A surface crowded with aspartate and glutamate is hard to grip, because its charged groups are comfortable in water and costly to bury without a partner. This site on a HEPN domain-containing protein from Hyphomicrobiales posed that problem across helices and a short loop, with arginines scattered among the acids and few hydrophobic side chains on offer.

Target sequence: MARTGSTKKKDATYISGRLTVARAYLKEARNSNDWADPGDIGNPSISAVKNCAIAYADALTAKYRGEINQGDHSAVVKLLRAALGKELPNRQEANLKALLDQKDEVQYGSRSKTRDDAERALERLEELVTWAEAQLLK

Starting 70-residue minibinder: SELEEAREFIEAAERRLRLLIRLNPNASPSYHERKRDAIRELGEVRDSGLSAAEIRQRRREILQEVFAGD

All structures and outcomes described here were computed, and none was checked by experiment.

At the start, binder helix 1 ran from the target's A36–P38 loop to its T130, with binder R15 and R16 forming salt bridges along the way. Helix 3 set binder R56, R59, R60, L63 and F67 against the target stretch from R30 to P38. Each round made one edit to the binder and was judged against the best design so far.

Round 1 introduced N24->P in the loop after helix 1, and the modelled interface deteriorated sharply. The asparagine had only grazed target T130, yet the proline variant could not be placed reliably. Proline restricts the backbone and lacks an amide hydrogen, so it may have distorted the exit from the helix.

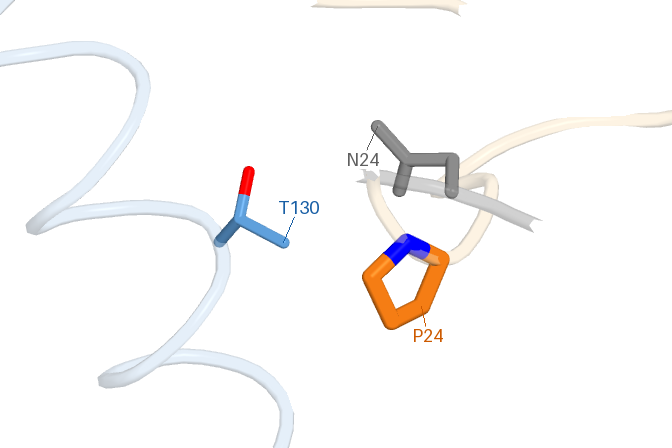
N24->P laid onto the earlier design's pose, with the old side chain gray, the new one orange and target T130 blue. Only one of the repeated predictions is pictured each time, with dashes for its possible hydrogen bonds; the text counts only contacts that most of the models share.

Round 2 tried A12->V on helix 1, which left predicted binding about the same. Valine rested against target E119 as alanine had, while binder R15 and R59 lost their packing with target E123 and D34, respectively. The extra bulk found no new partner, and alanine stayed.

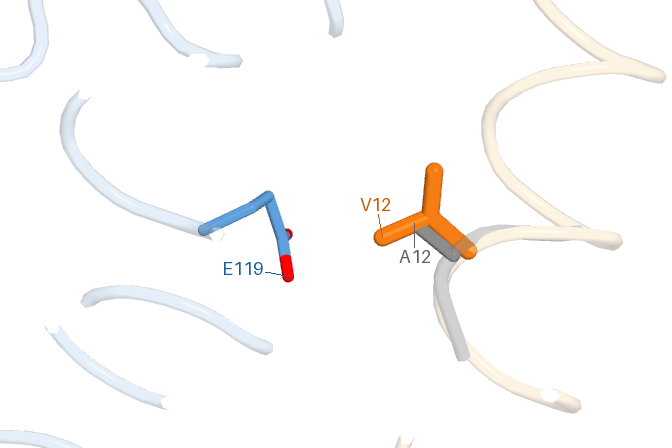
A12->V beside target E119.

With F9->Q on helix 1 in round 3, the modelled interface improved. Phenylalanine had lain across target A36, D37, P38 and R115. Glutamine kept the P38 contact and formed a hydrogen bond to the backbone of A36, which probably suited this polar loop better than broad coverage by a nonpolar ring. The edit was carried forward.

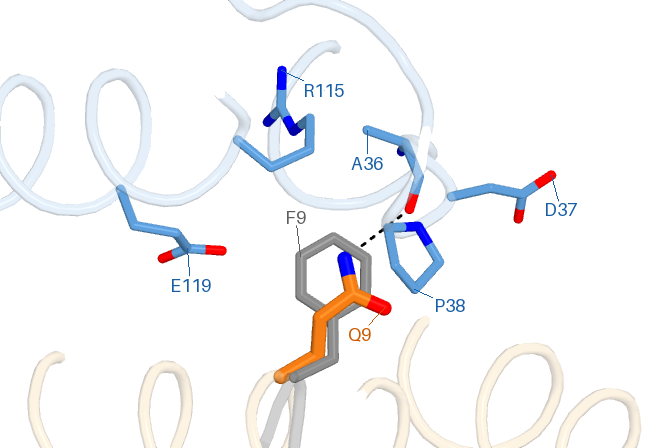
F9->Q with target A36, D37, P38 and R115.

In round 4, L23->Q at the end of helix 1 gave a design predicted to bind far more weakly. Leucine had nestled against target E127 and T130, whereas the glutamine variant had no dependable binding geometry. Even polar residues offer carbon surface, and leucine may have been needed to cover it.

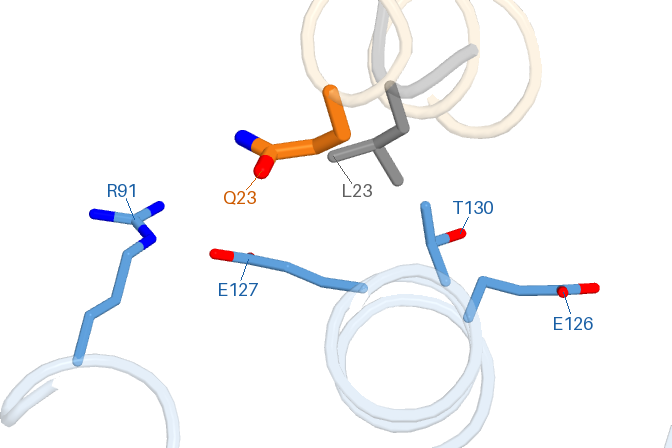
L23->Q near target E126, E127 and T130.

Round 5 made F67->W on helix 3, and the modelled interface held steady. Tryptophan leaned on target R30 as phenylalanine had and added a hydrogen bond to target D34, while binder R16 lost its packing against target E123. The changes may have offset each other, and the edit was not kept.

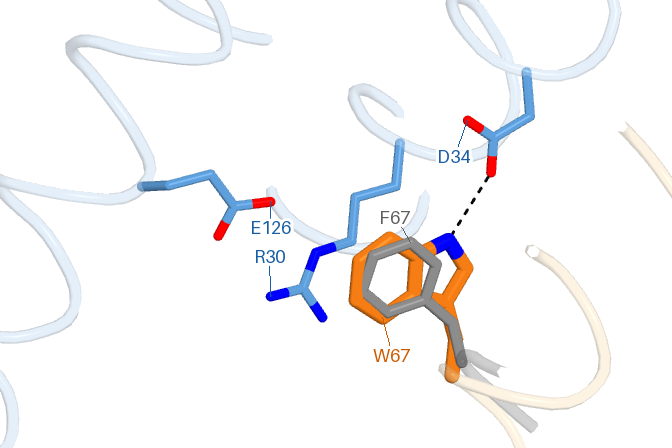
F67->W with target R30, D34 and E126.

The modelled interface deteriorated in round 6 with R60->V on helix 3. Valine still touched target W35 but could not reproduce the arginine's salt bridge to target D37. A small, branched side chain apparently offered too little beside the tryptophan to make up for that loss.

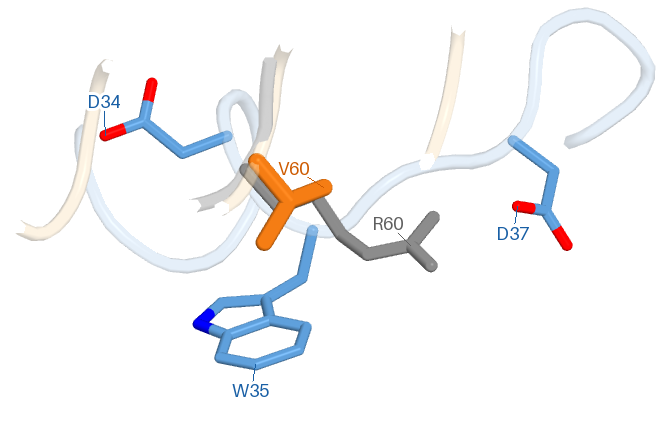
R60->V near target D34, W35 and D37.

Round 7 brought R59->N, also on helix 3, with little change in predicted binding. Arginine had touched target D34 and hydrogen-bonded to the target backbone at N33 and D34. Asparagine made no lasting contact, and binder Q9 also let go of target A36 and P38. The contacts did not explain why these losses cost so little. Arginine remained.

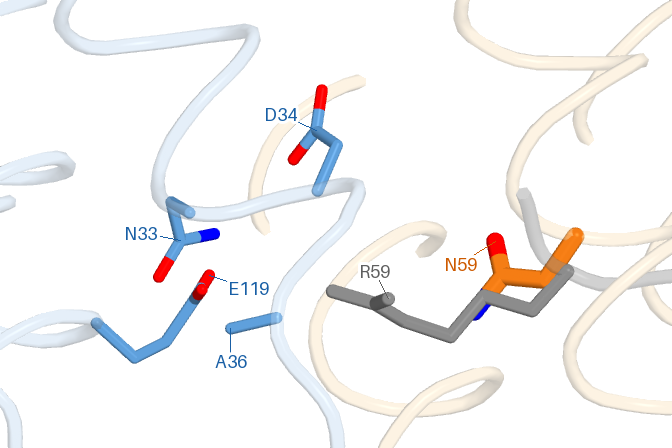
R59->N with target N33, D34, A36 and E119.

Round 8 returned to the binder's loop with N24->S, and the design was predicted to bind more weakly. Serine, like asparagine, only brushed target T130, but binder R16 lost contact with target E123 and binder R59 lost its hydrogen bond to target N33. Together with the proline result, this suggested that asparagine helped shape the binder.

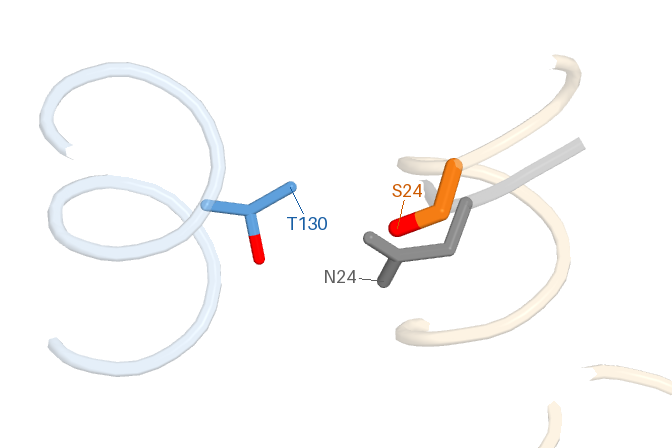
N24->S beside target T130.

After L63->Y on helix 3 in round 9, the modelled interface deteriorated greatly. Leucine had sat against target D34, and with tyrosine the binder's position became uncertain. The larger, hydroxyl-bearing ring may have been a poor fit for the space leucine filled.

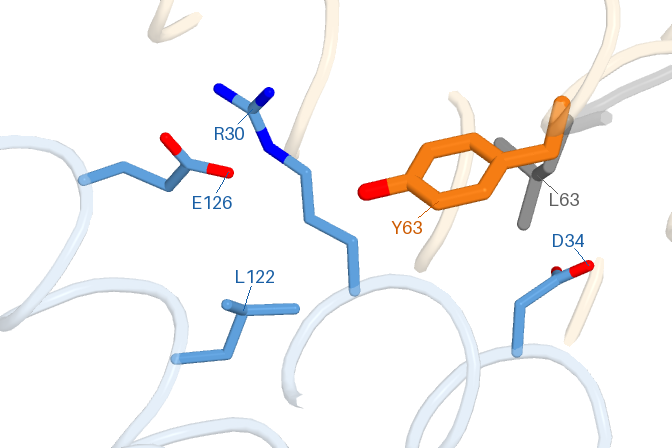
L63->Y among target R30, D34, L122 and E126.

Round 10 tested F67->L on helix 3, and predicted binding weakened. The ring's contact with target R30 gave way to a glancing touch on target D34, and binder R16 stopped packing against target E123 and E126. Leucine presumably lacked the reach and flat face to lie along the target arginine.

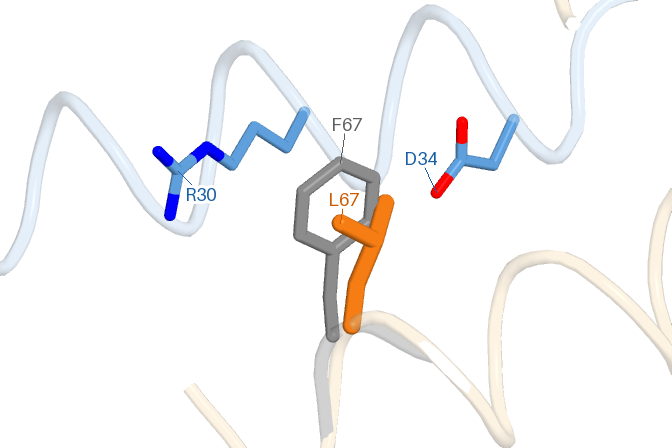
F67->L with target R30 and D34.

The round 11 variant, L63->E on helix 3, was predicted to bind much more weakly. No trustworthy arrangement emerged to replace the one with leucine against target D34. A carboxylate there would probably be repelled by the aspartate, and the tyrosine and glutamate results together pointed to a preference for a moderately sized nonpolar residue.

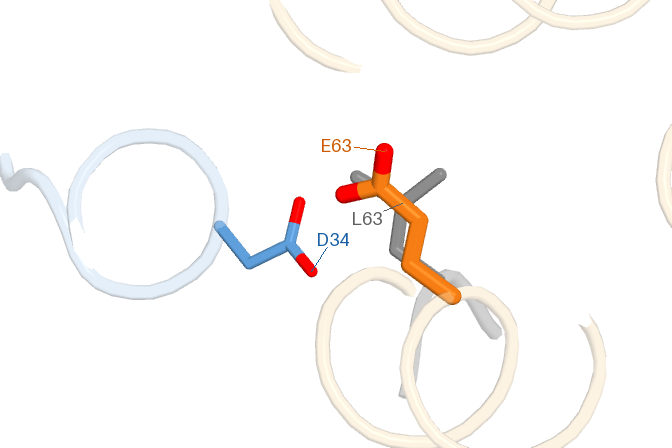
L63->E beside target D34.

Round 12 placed F67->R on helix 3, and the modelled interface improved. Where phenylalanine had rested on target R30, arginine formed a hydrogen bond to target N31 and a salt bridge to target D34. Binder R16 lost packing with target E123 and E126 but was also no longer close to the like charge of R30. Better charge pairing plausibly accounted for the gain, and the edit joined Q9 in the best design so far.

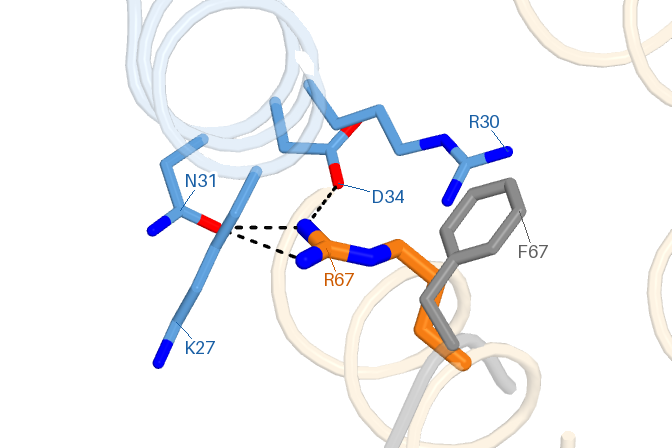
F67->R with target K27, R30, N31 and D34.

In round 13, R60->Y on helix 3 left the modelled interface about as good as before. Tyrosine kept the contact with target W35 and gave up the salt bridge to target D37. Binder R56 now packed against D37, while binder R59 lost a salt bridge to target E119. Unlike valine, a broad ring may have covered W35 well enough to compensate. Arginine was retained.

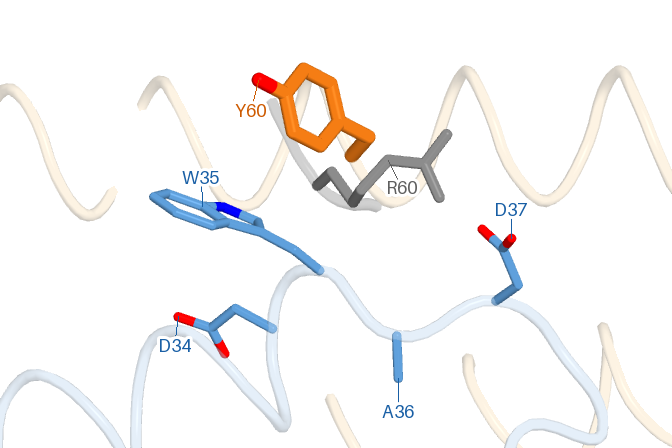
R60->Y near target D34, W35, A36 and D37.

Round 14 repeated A12->V on helix 1, now alongside Q9 and R67, and predicted binding was again essentially unchanged. Either side chain lay against target E119, although with valine the salt bridge from binder R59 to that glutamate disappeared. The edit was not adopted.

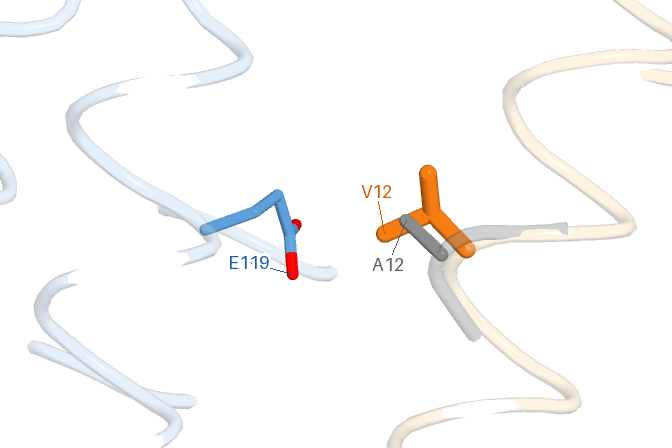
A12->V next to target E119.

With R15->Y on helix 1, the round 15 design was predicted to bind more weakly. Tyrosine preserved the packing against target E123 but not the salt bridge, and binder R59 lost its pairing with target E119. Removing a positive charge near target R120 apparently did not repay the lost attraction.

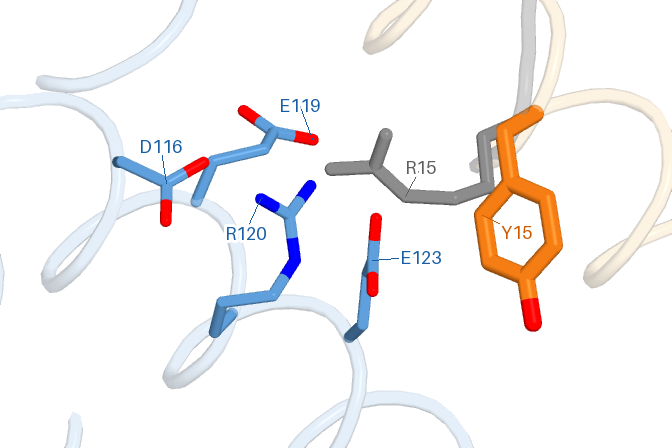
R15->Y with target D116, E119, R120 and E123.

Round 16 moved to helix 2 with R36->Y, and the modelled interface neither improved nor deteriorated appreciably. Neither residue made a sustained contact with the target. At target E119, packing from binder R16 appeared and the salt bridge from binder R59 vanished. The edit was set aside.

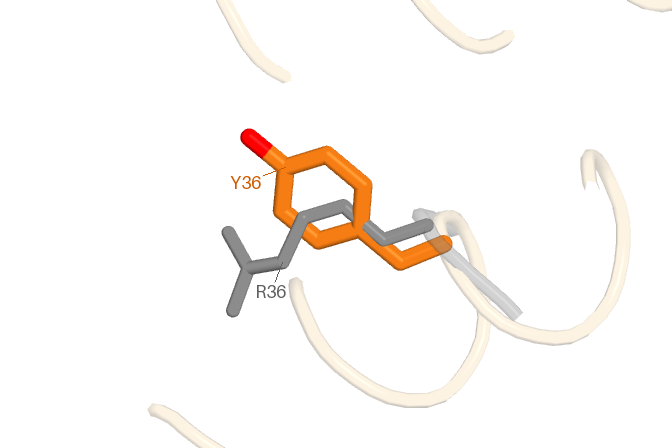
R36->Y, with no target residue close enough to be drawn.

Round 17 made R16->I on helix 1, and the modelled interface deteriorated severely. Arginine had formed salt bridges to target D34 and E119 while lying against target L122. Isoleucine touched L122 and target E123 but could pair with no acid. Among other shifts, binder R67 lost its hydrogen bond to target N31 and came near the like charge of target R30. R16 therefore seemed to be an anchor spanning both target segments.

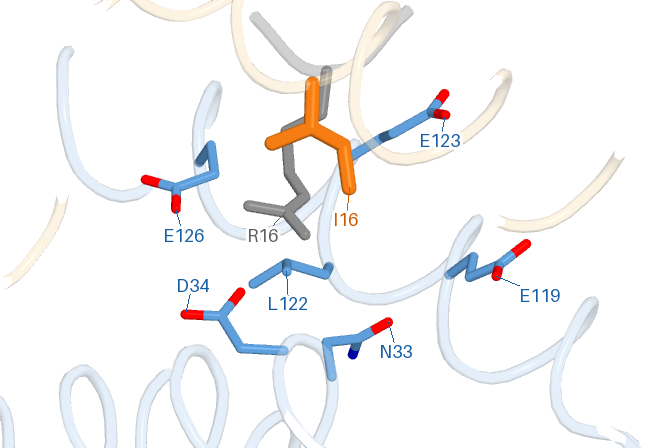
R16->I among target D34, E119, L122 and E123.

In round 18, R56->G on helix 3 produced a design predicted to bind more tightly. The arginine had by then only been resting on target P38, and glycine made no persistent contact. Elsewhere, binder Q9 gained packing with target R115, binder R15 did so with target R120, and binder R59 exchanged its salt bridge to target E119 for a backbone hydrogen bond to target A36. Although glycine usually destabilizes helices, removing the long side chain may have let other residues settle closer. The edit was kept.

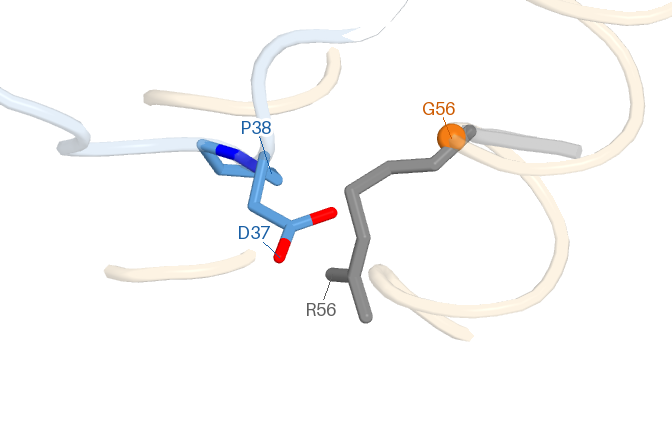
R56->G beside target D37 and P38.

Round 19 tried R67->Y on helix 3, and predicted binding became far weaker. Tyrosine still lay against target R30 but lost the hydrogen bond to target N31 and the salt bridge to target D34. Binder R15 also parted from target D116 and R120, and binder R59 from target N33, though binder R16 gained contact with target E126. As the earlier rings had suggested, aromatic packing seemed unable to match arginine's polar contacts here.

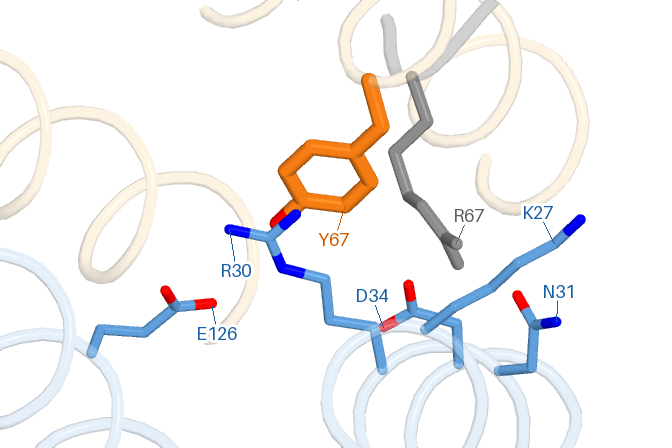
R67->Y with target K27, R30, N31 and D34.

The best design overall carried F9->Q + R56->G + F67->R. It was predicted to bind far more tightly than the starting design, and its interface was modelled with confidence.

Final sequence: SELEEAREQIEAAERRLRLLIRLNPNASPSYHERKRDAIRELGEVRDSGLSAAEIGQRRREILQEVRAGD

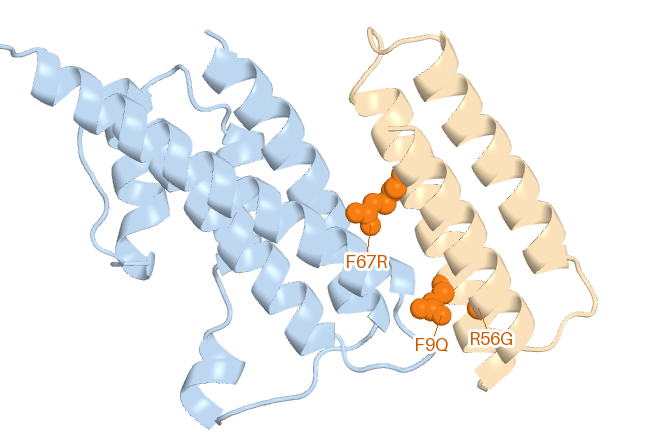
The whole final complex, with the target pale blue, the binder pale orange and the side chains that differ from the start as orange spheres.

The predictions favored a binder that met this target's acids with well-placed arginines: R16 pairing with target D34 and E119, R15 with target D116 and E123, and R67 with target D34 while hydrogen-bonding to N31. Positive charge did not help everywhere, since binder position 56 did better as glycine and position 59 tolerated asparagine. Binder position 60 needed a large side chain, arginine or tyrosine, against target W35. Position 9 preferred a glutamine that could reach the target loop's backbone, and position 12 accepted alanine or valine.

Among these polar contacts, the predictions favored leucine at binder positions 23 and 63, covering target E126, E127 and T130 in the first case and D34 in the second. Binder L19 and L20 added similar packing but were never varied. The changes to avoid were polar or bulkier replacements for the tested leucines, uncharged residues at binder positions 15, 16 and 67, a small side chain at 60, and proline or serine in place of the binder's loop residue N24.